Scientist: The target is the probable endolytic peptidoglycan transglycosylase RlpA from Bacteroidota: MKKFLYLFVTIIVFTSCGKYVTKTGKASYYSDNLRGNKTANGERYQPSEYTAAHKKLPFNTTVKVTNLNNNKTVTVRINDRGPYVSGRIIDLSKAAAKELGMLNSGVVNVKIKYKRKNQ

The starting nanobody, numbered sequentially along its chain, is: QVQLVESGGGLAQAGGSLRLSCAASGRTSSIVAMAWFRQPPGKEREFVAAGSWRGLSTYYADSVKGRFTISRDNAKNTVYLQMNSLKPEDTAVYYCAASLNDDVDREEDFDYWGQGTQVTVSS

Backbone model:
């Protein structure tokens, strides 16, 4: 008389679906006198568009930005490089900064969220 | 490599203006960021302004914000520092610096430096 012990081994399968990355840091926004000047990807800066600078993210990456003081959000597209200063992780277009409610403060603490492309 | 040559320093009166130039030569296509630093008499070298070599991102030390403007002329591989509303405390040797590293965060991340140009602001 033998009893079979069924051992269920749960195999955790990690799918290759994109994974979101969250980072915190400071954001600022472009000066108005930069209108029409070329960004690092060769586009011209339009203050009314929702664009941003990031040190390393591929151009055209979509990034959700949250202002940690007021919880407002905006989605931007990376078309430029920078900022090159300690503690700053993103520079925003004026339209994006206005939507975040940061025009008066100039610099705010943010959270950025974006989809990582590989795994 | 990259060579940097500053010019445009000199004597100014308080409230006056100067424009510094930094001409880059050599492998300038590898430059990621340009910055200006200054060393006041008897003090350590301090950050003034930085800008993206190919993009529009800029940053200024609080002591110069609103008075100084960093800009560039890509055709001449030249970075400028327009200094307005000069004060005696702006007296320093001004250095241009370049980084090839896209993860620039601090002074030690700048790989190339110019010889410096003296700015003197009298009261």
């Amino acid at each position: 008389m033998k009893k079979f012990l069924y051992l269920f081994v749960t195999i955790i399968v990690f799918t290759s679906c994109g994974k979101y990355v969250t980072k915190t840091g400071k954001a600022s926004y472009y000066s108005d006198n930069l209108r029409g000047n070329k960004t690092a990807n060769g586009e011209r800066y339009q203050p009314s568009e929702y664009t941003a600078a990031h040190k390393k993210l591929p151009f055209n990456t979509t990034v959700k930005v949250t202002n940690l003081n007021n919880n407002k959000t905006v989605t931007v597209r990376i078309n430029d490089r920078g900022p090159y200063v300690s503690g700053r992780i993103i520079d925003l277009s004026k339209a994006a900064a206005k939507e975040l409610g940061m025009l008066n403060s100039g610099v705010v603490n943010v959270k950025i969220k974006y989809k990582r492309k590989n795994q | 490599q990259v060579q940097l040559v500053e010019s445009g320093g000199g004597l100014a009166q308080a409230g006056g203006s100067l424009r510094l130039s930094c001409a880059a030569s050599g492998r300038t296509s590898s430059i990621v960021a340009m910055a200006w630093f200054r060393q006041p008499p008897g003090k350590e070298r301090e950050f003034v302004a930085a800008g993206s070599w190919r993009g529009l991102s800029t940053y200024y030390a609080d002591s110069v914000k609103g008075r100084f403007t960093i800009s560039r002329d890509n055709a001449k591989n030249t970075v400028y520092l327009q200094m307005n509303s000069l004060k005696p405390e702006d007296t320093a040797v001004y250095y241009c610096a370049a980084s090839l590293n896209d993860d620039v965060d601090r002074e030690e991340d700048f790989d190339y430096w110019g010889q410096g140009t003296q700015v003197t602001v009298s009261s």

All structures and binding outcomes here are computed rather than measured. What do S52Q and S57G do to the nanobody?

Colleague: That variant scores far below the starting design. In the binder's CDR2, Ser52 hydrogen-bonds to the backbone of target Arg81 and rests against Tyr84, while binder Ser57 meets target Gly82 and hydrogen-bonds to Asp91. The variant has no reliable placement, so its contacts are unknown. Glutamine may crowd the first site, or glycine may cost a useful hydroxyl at the second.

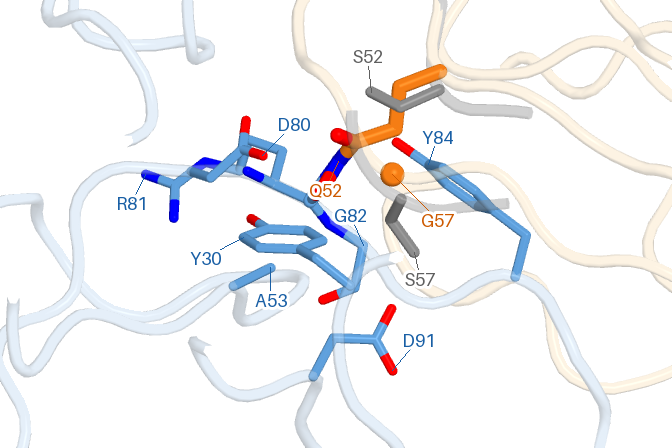
S52Q and S57G near target Arg81, Gly82, Tyr84 and Asp91, with old side chains gray, new ones orange and target residues blue. These views use one predicted model apiece and draw its polar contacts as dashes; only those that persist from model to model count as bonds in the text.

Scientist: What about A50V, R54K and D105S?

Colleague: Predicted binding is improved, and this becomes the parent for further mutations. In CDR2, position 50 still only grazes target Tyr84, and position 54 still skims target Lys38, Thr39 and Ala40. In CDR3, Ser105 settles against target Ser86, which the aspartate only brushed. Binder Lys65 also loses a potentially repulsive approach to target Arg88, though binder Asp103 stops packing against target Lys56. No single mutation can take the credit.

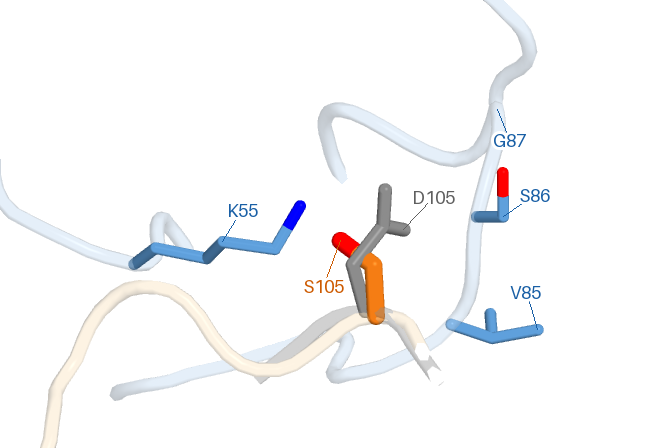
D105S beside target Lys55, Val85, Ser86 and Gly87.

Scientist: How does that parent respond to S52L, D102Y and D103K?

Colleague: The variant underperforms badly in silico, with no dependable binding geometry. Leucine cannot reproduce Ser52's side-chain hydrogen bond to target Arg81. Binder Asp102 lies against target Lys56, while binder Asp103 has no consistent partner. Removing both acids and adding a lysine may be unfavorable near that positive patch.

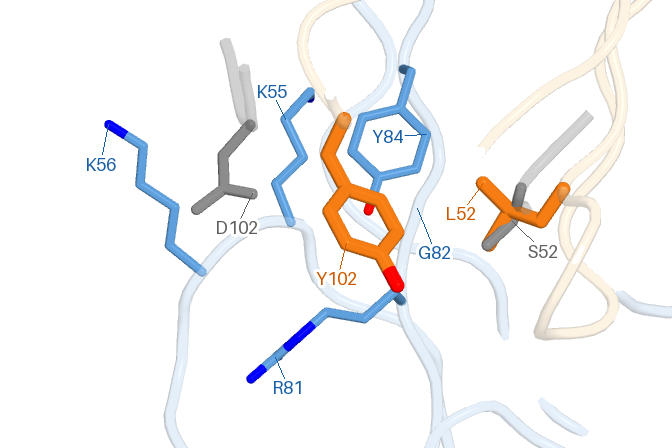
D102Y and S52L with target Lys55, Lys56, Arg81 and Tyr84.

Scientist: And L56Y with Y59Q?

Colleague: The pair is predicted to diminish binding sharply. In the parent's CDR2, Leu56 nestles among target Leu34, Asn37, Lys38, Thr39 and Tyr45, and its backbone hydrogen-bonds to Asp80. Binder Tyr59 lies against target Val85 and Arg88. No trustworthy complex emerges for the variant. Tyrosine may be too large at 56, and glutamine offers less packing surface at 59.

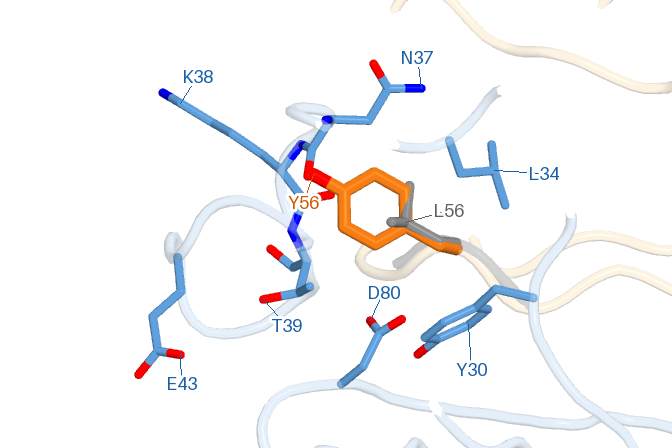
L56Y overlaid on the parent's pose, near target Leu34, Asn37, Lys38 and Thr39.

Scientist: What happens with S52L and Y59W?

Colleague: Predicted binding is greatly reduced, and the binder's position becomes uncertain. Ser52's hydroxyl bond to target Arg81 is again impossible. Tryptophan keeps an aromatic ring at 59, but may not fit against target Val85 and Arg88 as tyrosine does. Either mutation could be responsible.

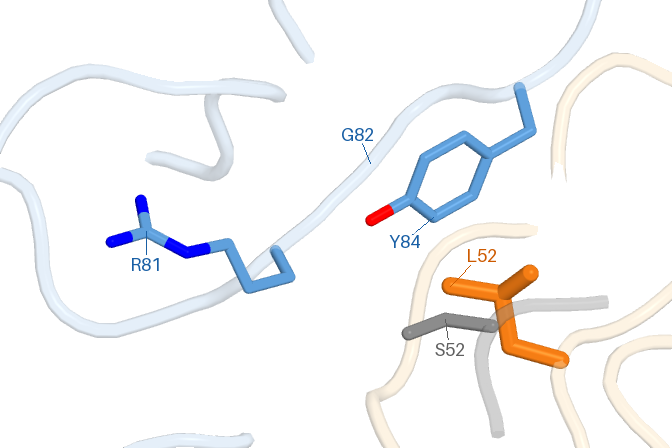
S52L beside target Arg81, Gly82 and Tyr84.

Scientist: How do L100T and E107P fare in CDR3?

Colleague: This variant outperforms the parent in silico, so both mutations carry forward. Neither position touches the target consistently, before or after, so the contacts don't explain the gain. Proline restricts the backbone and might favor a useful loop shape, but that is an inference, and the threonine could matter too.

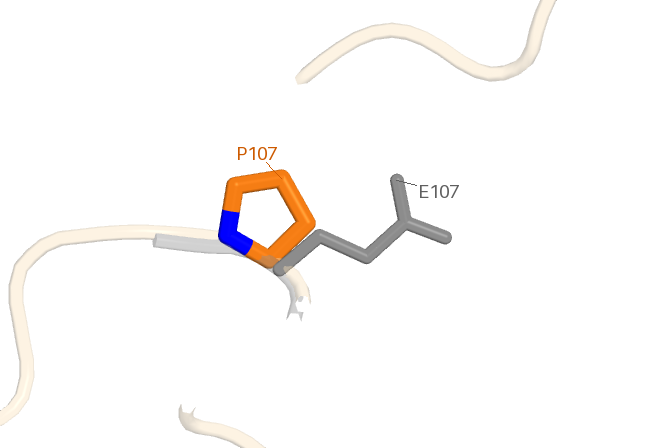
E107P, with no target residue close enough to be drawn.

Scientist: What do two leucines do, S57L and Y59L?

Colleague: They score far below the new parent, without a credible docked arrangement. Binder Ser57 sits against target Gly82 and Pro83 and hydrogen-bonds to Asp91. Leucine adds bulk there and cannot make that bond. At 59, it removes the flat ring that covers target Val85 and Arg88, so extra hydrophobicity may come at the expense of fit.

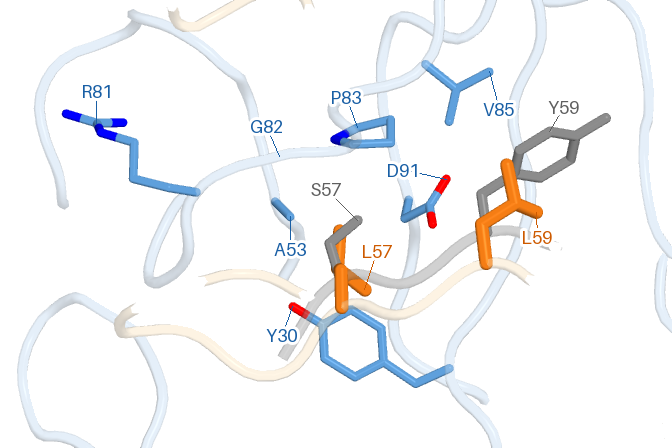
S57L and Y59L near target Gly82, Pro83, Val85 and Asp91.

Scientist: Suppose the serines become other polar residues, with S52T and S57D?

Colleague: Predicted binding is steeply reduced, and no clear pose remains. Threonine retains a hydroxyl, but its extra methyl may crowd the spot beside target Arg81 and Tyr84. Aspartate at 57 would replace a hydrogen-bond donor with a negative charge next to target Asp91, which plausibly repels it.

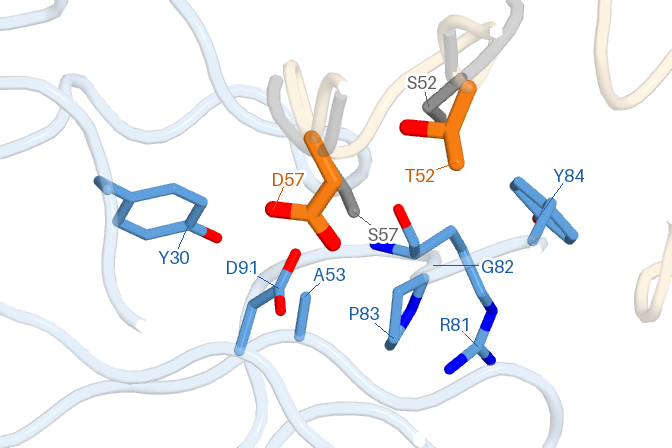
S57D and S52T overlaid on the parent's pose, near target Arg81, Tyr84 and Asp91.

Scientist: What comes of L56W and S105W?

Colleague: The variant falls far below the parent in silico, and its contacts cannot be assigned. Binder Leu56 already fills the space lined by target Leu34, Thr39, Tyr45 and their neighbors, so an indole may overfill it. Binder Ser105 now only skims target Val85 and Ser86, and a large ring there could also disturb CDR3.

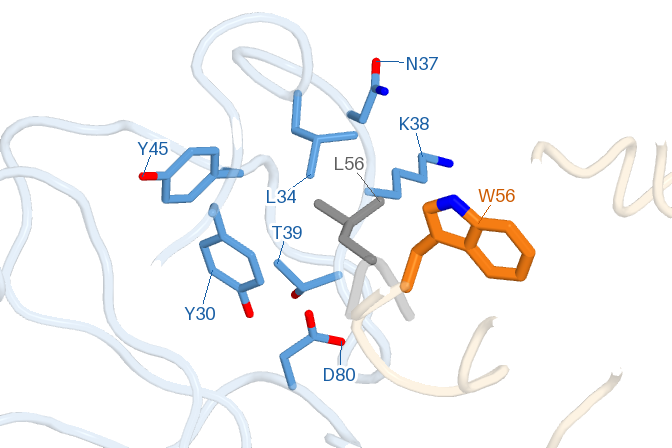
L56W overlaid on the parent's pose, among target Tyr30, Leu34, Thr39 and Tyr45.

Scientist: And K54L, G55D and Y59R together?

Colleague: These CDR2 mutations are predicted to diminish binding severely, leaving no convincing pose. In the parent, Lys54 rests on target Ala40, and Gly55 lightly touches target Thr39, Ala40 and Asp80. Aspartate at 55 would approach that acidic Asp80 and restrict the backbone, while arginine at 59 would trade ring packing for a positive charge beside target Arg88. Repulsion at either site is plausible.

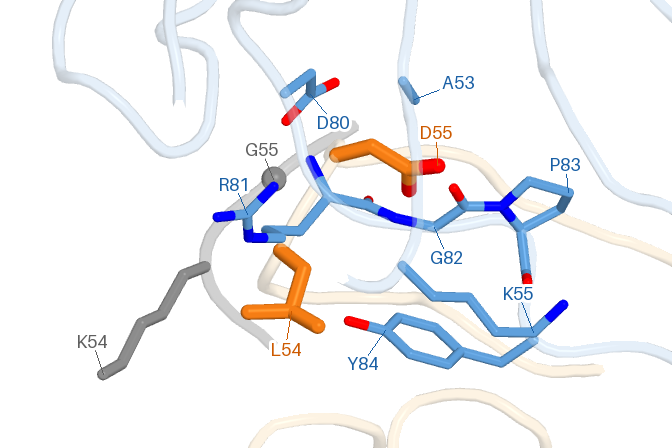
K54L and G55D overlaid on the parent's pose, with target Asp80, Arg81 and Tyr84.

Scientist: What about T100I with S105D, which restores the original aspartate?

Colleague: Predicted binding is essentially unchanged, and the parent stays. Position 100 still has no steady partner, and Asp105 merely grazes target Ser86, where serine brushes both Val85 and Ser86. Binder Asp102 gains packing against target Lys55 and a salt bridge to Lys56, but these bring no net benefit.

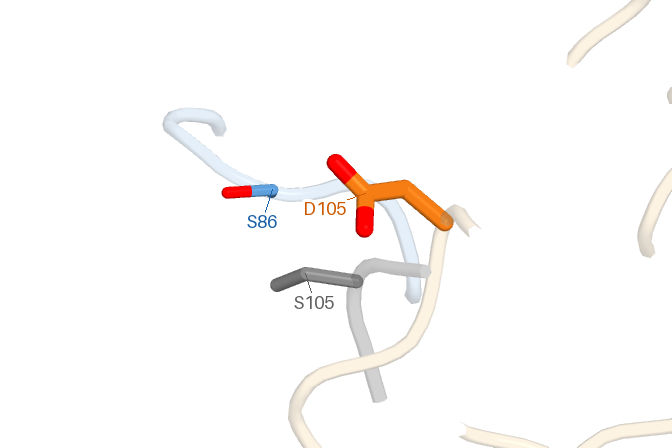
S105D beside target Ser86, with the parent overlaid on the variant's pose.

Scientist: And if S105D is paired with S57N?

Colleague: That variant scores far below the parent. Asn57 keeps serine's contacts with target Gly82, Pro83 and Asp91, while binder Asp105 has no stable contact. Binder Asp102 gains its salt bridge to target Lys56, but binder Ser52 loses its hydrogen bond to target Arg81. Since S105D is tolerated alongside T100I, suspicion falls on the larger asparagine shifting CDR2, though it is not tested alone.

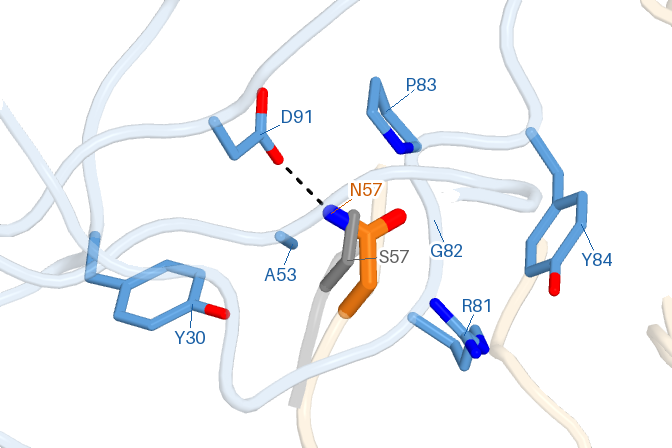
S57N near target Arg81, Gly82, Pro83 and Asp91.

Scientist: How about V32I, K54D and D102A?

Colleague: The combination underperforms heavily in silico and cannot be placed reliably. Val32 in CDR1 leans on target Tyr84, where isoleucine may be too bulky. K54D reverses the charge of the side chain touching target Ala40. D102A removes an acid near target Lys55 and Lys56, although its contact in this parent is light. Their effects can't be separated.

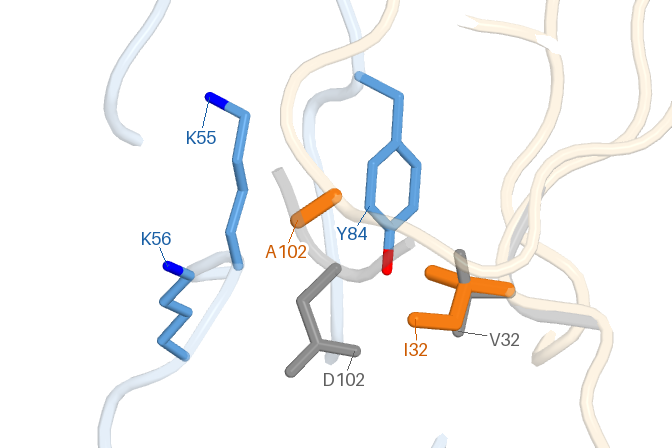
D102A and V32I overlaid on the parent's pose, near target Lys55, Lys56 and Tyr84.

Scientist: What do T58A and V104I give?

Colleague: They are predicted to boost binding, and the variant becomes the parent. In CDR3, Ile104 keeps valine's packing against target Tyr84 and adds backbone-to-backbone hydrogen bonds with Tyr84 and Ser86. Its side chain cannot make those bonds, so the loop probably seats differently. In CDR2, Ala58 just reaches target Asp91, whereas threonine has no steady contact.

Elsewhere, binder Leu56 picks up target Tyr30, framework Arg72 hydrogen-bonds to the backbone of target Lys38, and binder Asp102 gains a backbone hydrogen bond with target Lys55. Binder Lys54 stops packing against target Ala40. Either mutation could drive this adjustment.

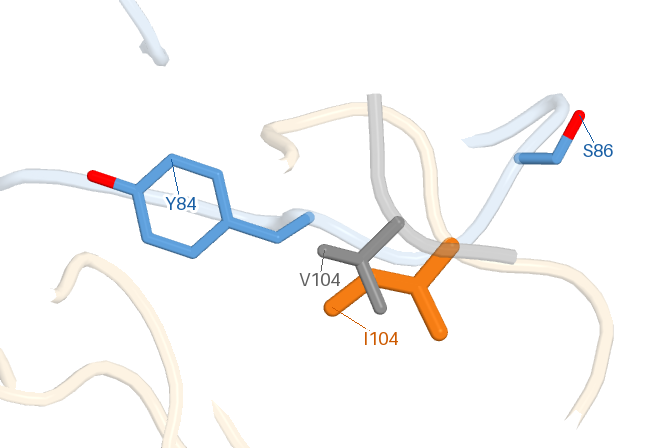
V104I beside target Tyr84 and Ser86, with the earlier binder overlaid on the variant's pose.

Scientist: From there, what is the effect of S52I and D102W?

Colleague: Predicted binding is much reduced, with no well-defined complex. The parent's Asp102 now bonds with target Lys55, forms a salt bridge to Lys56 and touches Tyr84, and tryptophan cannot supply that charge. Isoleucine at 52 removes the hydroxyl that reaches target Arg81. Both may sacrifice well-placed polar interactions for bulk.

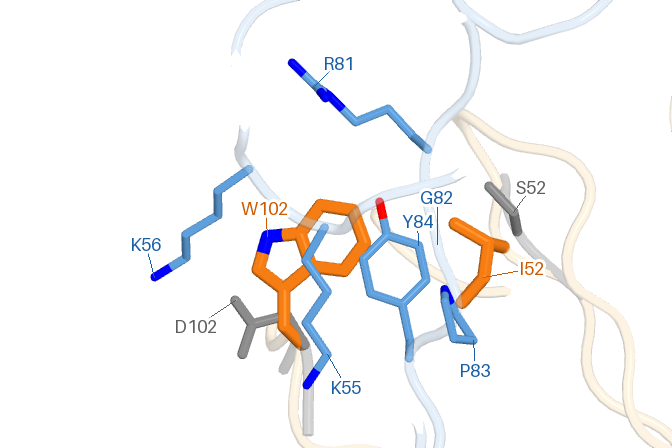
D102W and S52I overlaid on the parent's pose, near target Lys55, Lys56, Arg81 and Tyr84.

Scientist: Where does V32M with S57Y land?

Colleague: It scores far below the parent, and its binding mode is unresolved. Methionine is longer and more flexible than the valine resting on target Tyr84. Tyrosine retains a hydroxyl at 57 but carries it much farther out, probably too far to bond with target Asp91 while fitting against Gly82 and Pro83.

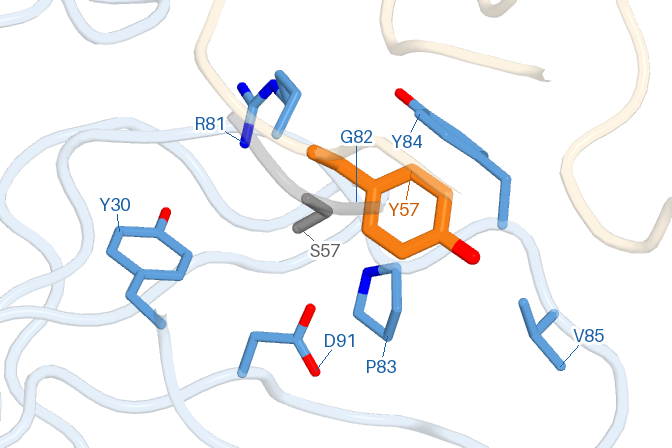
S57Y near target Gly82, Pro83, Val85 and Asp91.

Scientist: What about L56Y alongside S105T?

Colleague: The variant underperforms by a wide margin in silico, with no secure pose. Binder Ser105 only brushes target Ser86, whereas binder Leu56 is surrounded by target Tyr30, Leu34, Asn37, Lys38, Thr39 and Tyr45. Every variant with an aromatic residue at 56 fares poorly, which suggests limited room, though each carries another mutation.

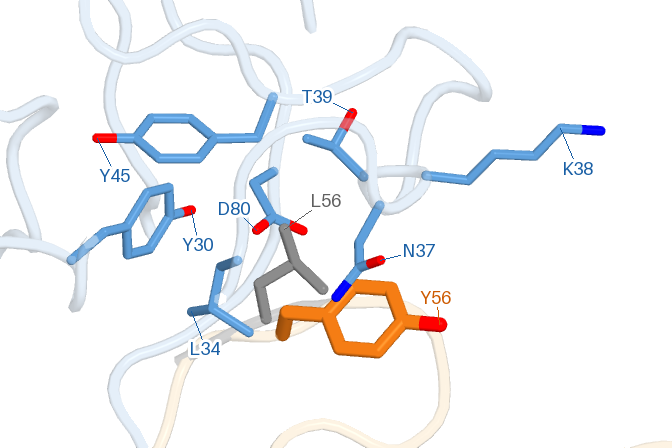
L56Y among target Tyr30, Leu34, Thr39 and Tyr45.

Scientist: And S52L with L56Q?

Colleague: These are predicted to diminish binding greatly, and the new contacts are uncertain. Glutamine is near leucine in size, but would put a polar amide against target Tyr30, Leu34 and Tyr45. S52L again removes the hydroxyl that bonds to target Arg81, so the loss can't be pinned on glutamine.

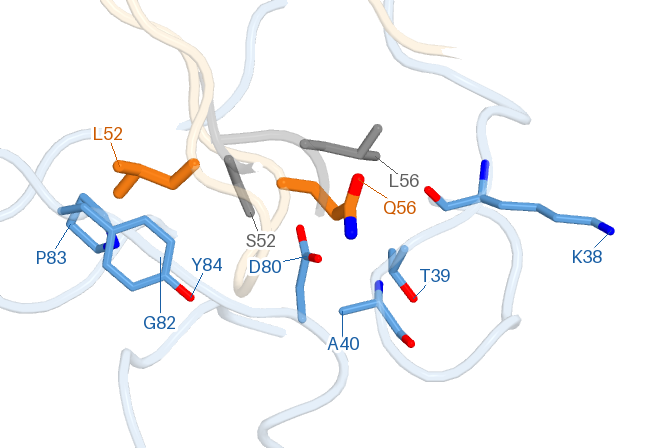
L56Q and S52L overlaid on the parent's pose, near target Lys38, Thr39, Asp80 and Tyr84.

Scientist: Which design comes out best overall?

Colleague: The one carrying A50V, R54K, T58A, L100T, V104I, D105S and E107P, which far outperforms the starting nanobody in silico: QVQLVESGGGLAQAGGSLRLSCAASGRTSSIVAMAWFRQPPGKEREFVAVGSWKGLSAYYADSVKGRFTISRDNAKNTVYLQMNSLKPEDTAVYYCAASTNDDISRPEDFDYWGQGTQVTVSS

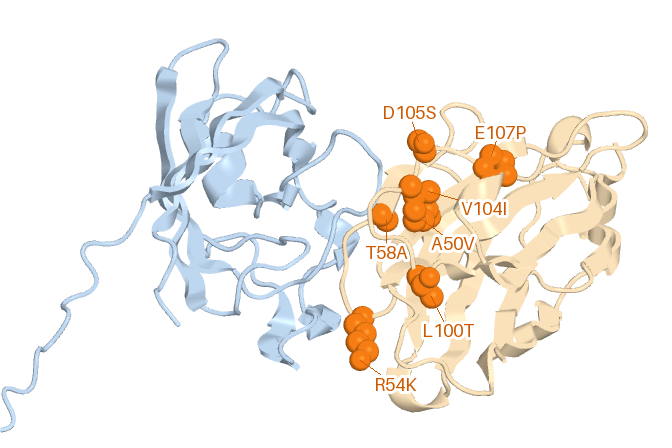
The final complex, with the target pale blue, the binder pale orange and side chains that differ from the start as orange spheres.

Scientist: So what does this target want from a binder?

Colleague: The predictions favor a closely fitted CDR2. That means small hydrogen-bond donors at 52 and 57, here serines facing target Arg81 and Asp91. It also means leucine at 56 against target Tyr30, Leu34 and Tyr45, and tyrosine at 59 across target Val85 and Arg88.

Target Tyr84 is best surrounded by compact aliphatic residues, the binder's Val32, Ala33 and Ile104, with the backbone at 104 pairing along the target loop. Acids suit the nearby lysines: in the final model, binder Asp102 forms a salt bridge to target Lys56, and binder Asp103 forms one to target Lys55 while hydrogen-bonding to Ser86. Framework Arg72 adds a bond to the backbone of target Lys38.

Because the mutations come in groups, these preferences are inferences. The predictions argue against enlarging 52 or 57, placing aromatic or polar residues at 56, replacing Tyr59, or bringing like charges together. They favor keeping that core intact and making modest changes around it and in CDR3.